# Side-chain substitutions in a minibinder against RidA

The target was the bacterial enamine deaminase RidA.

Target sequence: MTAPLFIADERHWDETKPMCHLVKAGDFVWLSGIVAYDEHGKVVGAGDIPAQARQIFTNMQRRLGLVGCDLKSVIRLTTYLTTPMTDMTFTRQYWEVRQEFFGNHRPASTGIQVAALMLPELLVEVDAVAYAPDAVAGPEARLLSGN

Starting binder: MTIQKALFDALFAFIEEVLKEVLAGKDTVGQNFDFNVRFTDDGKGLIFYISNPEFGVDFEFNARYDEDKNEIALSVYDLDKGEEYKREIVKLN

Computed backbone of the complex, before any changes:
């Protein structure tokens, strides 16, 4: 039994941040919620659902890459949407992008309507759990001390 | 338009129609819906599952392309009640 590893993306983290980007605990990798930020922390695709979803899954690929795994390792997705379940325009566009990135890989999946996300231009947020027994921290992963 | 795009378009319009009926007047903020979608192995079908027992939603949606008729057959099965809730046909050009 090994202690969990608390991991941040070296390019996007500093000591002012109150959280990490992922946790490796045993065979599992737990991701913090991901929104459509680019590499500079700016929102991509304000009001544009497909653009936000593509940026989210691109960001997810990068986070998983910090520990040497990819989207095929994902076993659970939770999707937070700002639109009601009776308006499938947003959900349909999201699922089209999800099909593009995941194909017929079918993680356990929950969608939830929320009143708002952290910024008003954000329409979707996703968190994930991966099963990755062979995952190891790579060169761009910062291991957070004191954990 | 690809068959896959046509399946997505038809299925999600049908899902919206059904959910508007079933969820009419209900506030879905903060509600969890388990859902997933997959294509069938032959690429001519699309299946969508959605569940929230508190709202009486436990549905399996199916879209299937019929190449002889150039149409998509849509159906939804209520898994909790064990019966078909609705069906429709969408003709393609």
């Amino acid at each position: 039994m090994t202690a969990p590893l608390f991991i941040a993306d070296e390019r996007h983290w500093d000591e002012t941040k109150p959280m990490c980007h992922l946790v490796k605990a045993g065979d599992f990798v737990w991701l913090s919620g991901i929104v459509a930020y680019d590499e500079h922390g700016k929102v991509v695709g304000a009001g544009d659902i497909p653009a936000q979803a593509r940026q989210i899954f691109t960001n997810m690929q990068r986070r998983l890459g910090l520990v040497g795994c990819d989207l095929k390792s994902v076993i659970r997705l939770t999707t937070y949407l700002t639109t009601p379940m009776t308006d499938m325009t947003f959900t349909r566009q999201y699922w089209e992008v999800r099909q593009e990135f995941f194909g017929n890989h079918r993680p356990a999946s929950t969608g939830i309507q929320v009143a708002a996300l952290m910024l008003p231009e954000l329409l979707v947020e996703v968190d994930a759990v991966a099963y990755a027994p062979d995952a190891v921290a790579g060169p761009e992963a910062r291991l957070l001390s004191g954990n | 338009m690809t068959i896959q795009k046509a399946l997505f378009d038809a299925l999600f319009a049908f899902i919206e129609e059904v959910l508007k009926e079933v969820l009419a007047g209900k506030d879905t903020v903060g509600q969890n819906f388990d859902f997933n979608v997959r294509f069938t192995d032959d690429g001519k079908g699309l299946i969508f599952y959605i569940s929230n027992p508190e709202f009486g939603v436990d549905f399996e949606f199916n879209a299937r392309y019929d190449e002889d008729k150039n149409e998509i057959a849509l159906s939804v099965y209520d898994l909790d009640k064990g019966e078909e809730y609705k069906r429709e046909i969408v003709k393609l050009n």

All structures and effects of substitutions described here were predicted by computer, not measured.

## Trial 1: E16Y

Glu16, in the binder's first helix, had no assignable contacts because the starting design could not be placed reliably on RidA. For E16Y, the model expected binding to fall. The variant's placement was also uncertain, so no contact explained the loss.

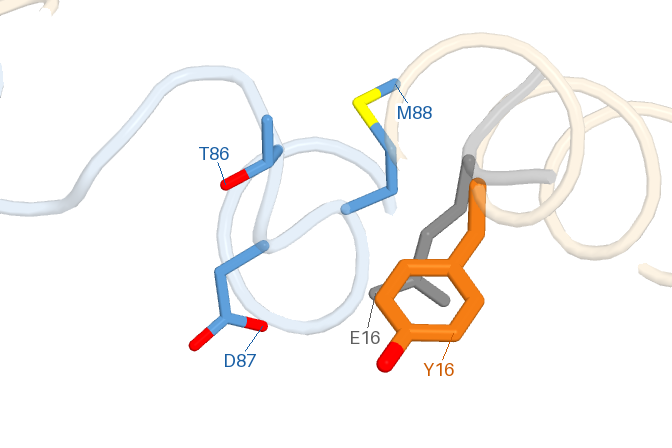
Binder substitution E16Y near target Thr86, Asp87 and Met88, with the old side chain gray, the new one orange and target residues blue. The close-ups each come from a single predicted structure, whose polar contacts are dashed; the text goes by what most predictions agree on, which may be fewer bonds.

## Trial 2: E16V

The same glutamate was changed to valine, and the predicted outcome was a decline in binding. Again no dependable pose emerged. Valine and tyrosine both favor helices less than glutamate does, which may have contributed.

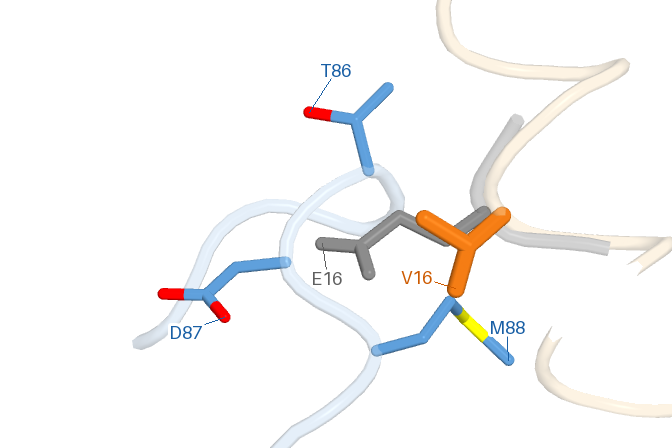
E16V beside target Thr86, Asp87 and Met88.

## Trial 3: N36Y

Asn36, in the binder's first strand, likewise had no known partners. For N36Y, the computed verdict on binding was unfavorable. Without a trustworthy complex, the cause remained open.

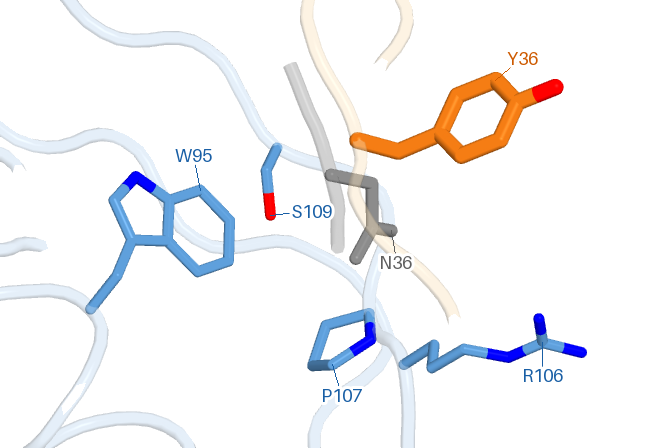
N36Y with target Trp95, Arg106, Pro107 and Ser109.

## Trial 4: F33N

F33N exchanged an aromatic ring on that strand, its contacts undefined, for a small amide. Binding dropped, according to the model. The pose stayed unresolved, and the starting sequence remained the working design.

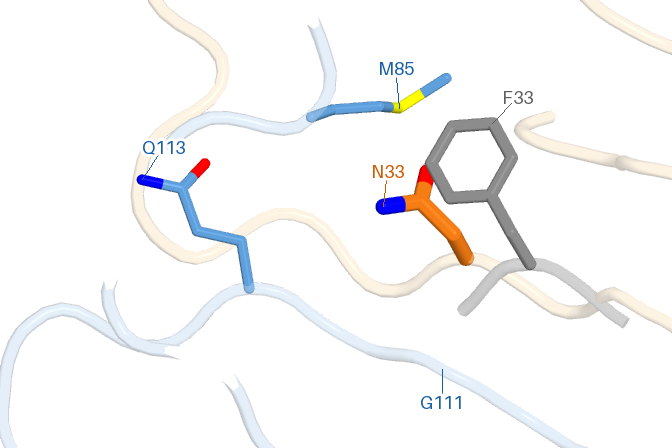
F33N near target Met85, Gly111 and Gln113.

## Trial 5: F35W

F35W enlarged Phe35, another first-strand residue without established contacts. The predicted binding outlook was strongly positive, and this became the working design.

The binder now took a well-defined position. Its Trp35 nestled against target Thr79, Leu81, Met85, Thr91, Trp95, Ser109, Thr110 and Gly111. It also formed hydrogen bonds with target Ser109, including one between the backbones, as in paired strands. The larger indole probably filled this largely nonpolar hollow better than a phenyl ring could, anchoring the strand.

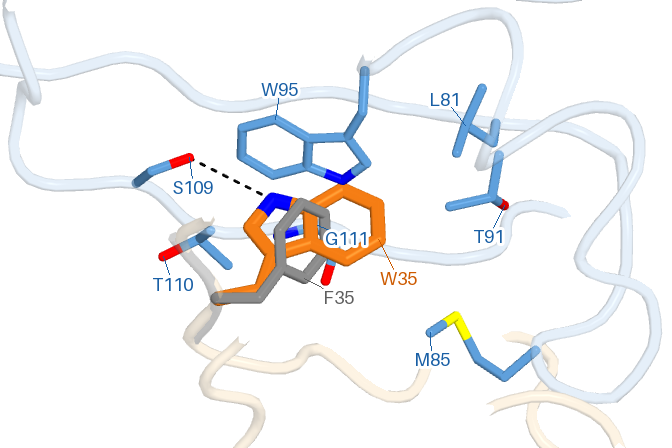
F35W among target Leu81, Met85, Thr91, Trp95, Ser109, Thr110 and Gly111.

## Trial 6: E16Q

In the new working design, binder Glu16 rested against target Met88 and hydrogen-bonded to its backbone, close to the negative charge of target Asp87. E16Q left predicted binding essentially unchanged and was not kept.

Gln16 preserved both Met88 interactions without the repulsion, and binder Thr28 gained a hydrogen bond to the backbone of target Met85. A flexible hydrogen-bonding side chain may matter more here than charge. That would fit the tyrosine and valine results, although those came from the starting design.

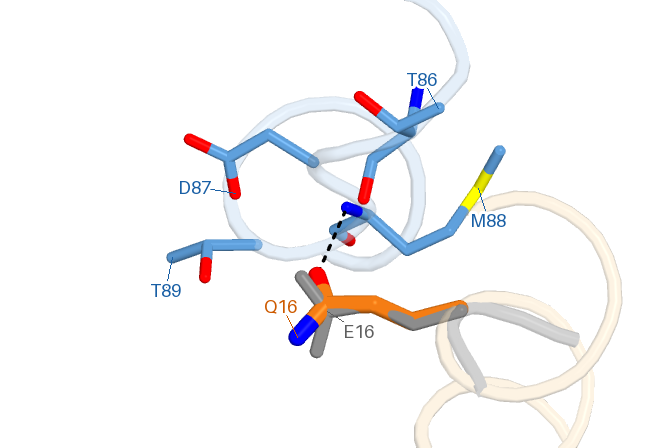
E16Q alongside target Thr86, Asp87, Met88 and Thr89.

## Trial 7: V29D

Val29, in a binder loop, lay against target Gln113 and Ala115. For V29D, the model expected binding to fall sharply. The binder could no longer be placed reliably. Aspartate is costly to strip of water, and neither target neighbor offered a compensating positive charge, which plausibly explained the loss.

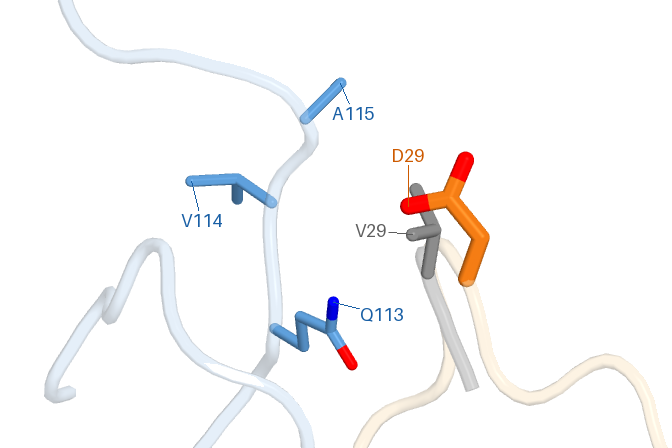
The V29D variant laid onto the working design's pose, near target Gln113, Val114 and Ala115.

## Trial 8: D34T

D34T replaced a first-strand aspartate that hydrogen-bonded to target Thr110. The predicted outcome was no real change in binding, so Asp34 stayed. Threonine only grazed target Ser109, while binder Thr28 picked up a hydrogen bond to the backbone of target Met85. Perhaps the original bond was worth little, or the new one offset it.

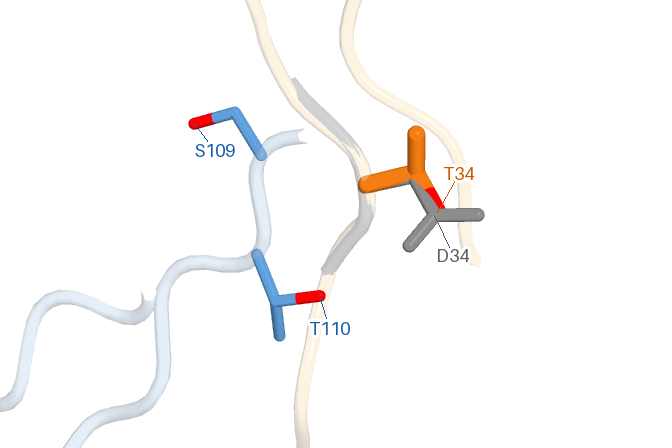
D34T next to target Ser109 and Thr110.

## Trial 9: F12Y

Phe12, in the binder's first helix, sat against a target helix at Met88, Thr91, Arg92 and Trp95. For F12Y, the computed verdict on binding was strongly unfavorable. No dependable pose survived. Tyrosine adds only a hydroxyl, suggesting that the site lacked either room or a hydrogen-bond partner for it.

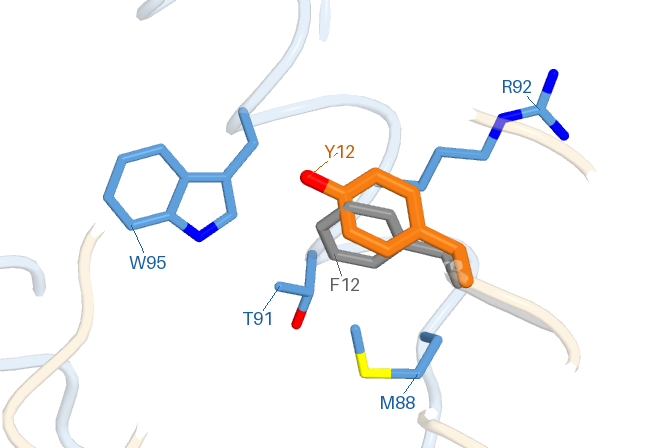
F12Y facing target Met88, Thr91, Arg92 and Trp95.

## Trial 10: F12L

F12L replaced the same helix-contacting ring with a smaller, branched side chain. Binding dropped steeply, according to the model, and the placement again became uncertain. Hydrophobicity alone seemed insufficient: together with tyrosine, leucine pointed to a need for phenylalanine's flat shape and nonpolar tip.

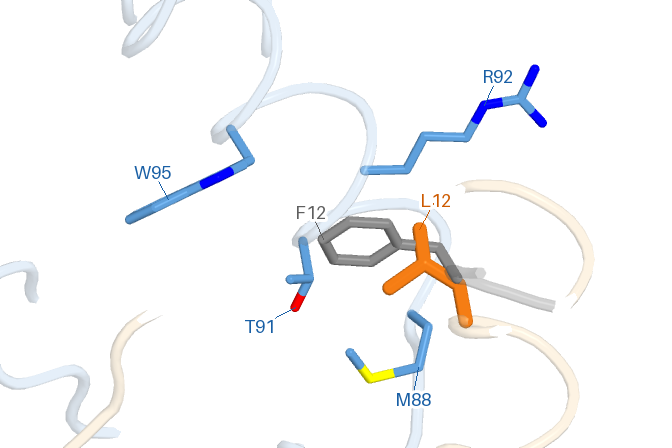
F12L facing target Met88, Thr91, Arg92 and Trp95.

## Trial 11: K20H

Lys20, farther along that binder helix, touched Thr86 in a target loop. The predicted binding outlook for K20H was neutral, and lysine was retained. Histidine made no consistent contact with RidA, so the original contact probably contributed little.

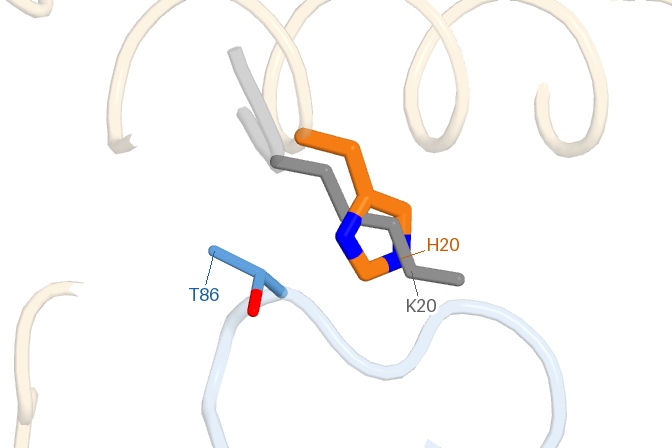
K20H near target Thr86.

## Trial 12: V37W

Val37, in the binder's first strand, leaned on target Trp95. V37W weakened predicted binding and was set aside. Tryptophan still met Trp95 and also reached target Gln99, so the contacts alone did not explain the decline. Its bulk may have fitted awkwardly against the target helix.

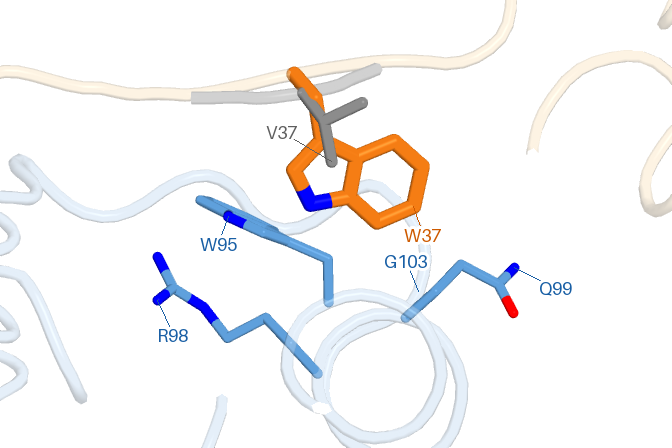
V37W with target Trp95, Arg98, Gln99 and Gly103.

## Trial 13: K20L

K20L also replaced the binder lysine lying against target Thr86. The model expected binding to hold, and the working design stayed as it was. Leucine maintained the contact that histidine had lost, yet fared about the same, suggesting a tolerant position at the interface's edge.

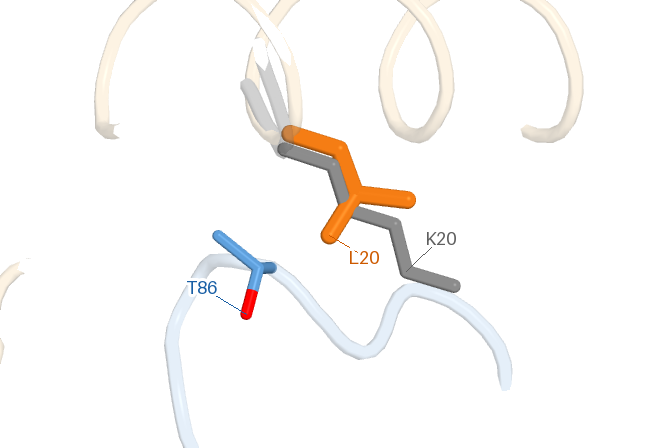
K20L near target Thr86.

## Trial 14: L23S

L23S shortened a first-helix leucine that also rested on target Thr86. The predicted outcome was a decline in binding, so Leu23 stayed.

Serine scarcely reached Thr86. Binder Leu19 now touched that residue and binder Trp35 reached target Tyr94, but binder Glu16 lost its hydrogen bond to the target Met88 backbone, and binder Thr28 lost contact with target Met85. Leucine's bulk probably helped seat the helix against this target loop.

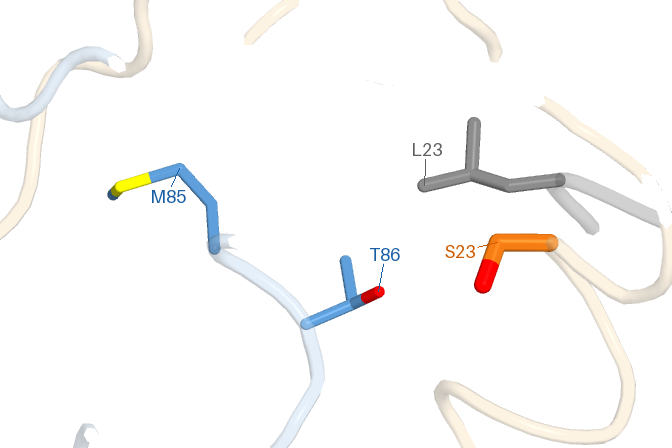
L23S beside target Met85 and Thr86.

## Trial 15: F39M

Phe39, in the binder's first strand, lay against target Gln99. For F39M, the computed verdict on binding was favorable, and it joined F35W in the working design.

Met39 gave up the Gln99 contact, while its backbone hydrogen-bonded to target Asn104. Elsewhere, binder Glu16 gained packing against target Thr86 and Asp87. Because the new bond used the backbone, methionine's benefit may have been indirect, with a more flexible side chain letting the strand settle.

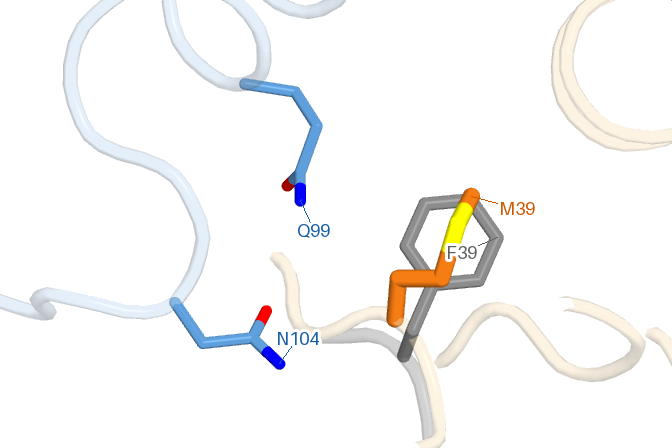
F39M with target Gln99 and Asn104.

## Trial 16: V37L

V37L added one carbon to the binder valine touching target Trp95. Binding rose greatly, according to the model, and the substitution was kept.

Leu37 contacted the same Trp95, and binder Thr28 lost its packing on target Met85, so the contacts offered no clear explanation. Leucine may have fitted snugly where valine was short and tryptophan too large, though tryptophan was tried before F39M.

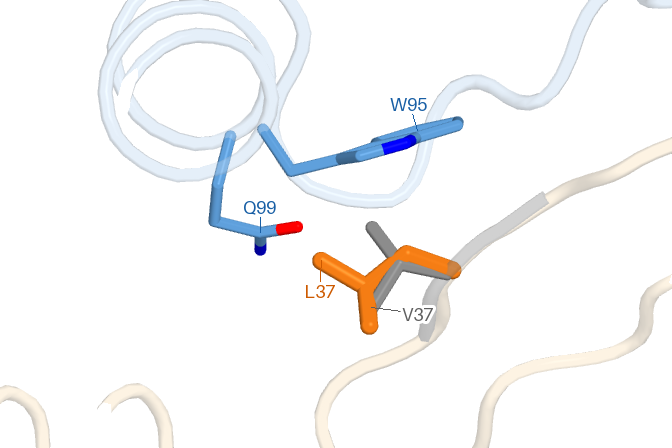
V37L near target Trp95 and Gln99.

## The final design and what RidA wants

The best design carried F35W, V37L and F39M, and was predicted to bind far better than the start.

Final binder: MTIQKALFDALFAFIEEVLKEVLAGKDTVGQNFDWNLRMTDDGKGLIFYISNPEFGVDFEFNARYDEDKNEIALSVYDLDKGEEYKREIVKLN

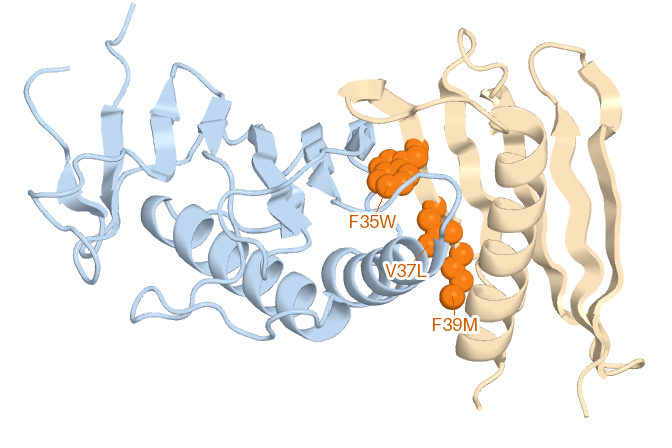
The whole final complex, with the target pale blue, the binder pale orange and side chains that differ from the start as orange spheres.

The predictions favored a binder strand running along a target strand, with binder Gly30, Phe33 and Trp35 making backbone hydrogen bonds to target Gln113, Gly111 and Ser109, respectively. Its nonpolar side chains needed individual sizing: a large tryptophan anchor at 35, a medium leucine at 37 against target Trp95, and methionine rather than phenylalanine at 39.

On the binder's helix, they favored phenylalanine at 12, glutamate or glutamine at 16 to reach the target Met88 backbone, and leucine at 23 against target Thr86. Binder Lys5 and Asp9 formed modelled salt bridges with target Glu96 and Arg92, respectively, but were never varied. Binder positions 20 and 34 tolerated the substitutions tried.

The predictions argued most strongly against tyrosine or leucine at binder position 12 and against aspartate in place of the nonpolar Val29. They also disfavored serine at 23 and tryptophan at 37 and, in the starting design, tyrosine or valine at 16, asparagine at 33 and tyrosine at 36.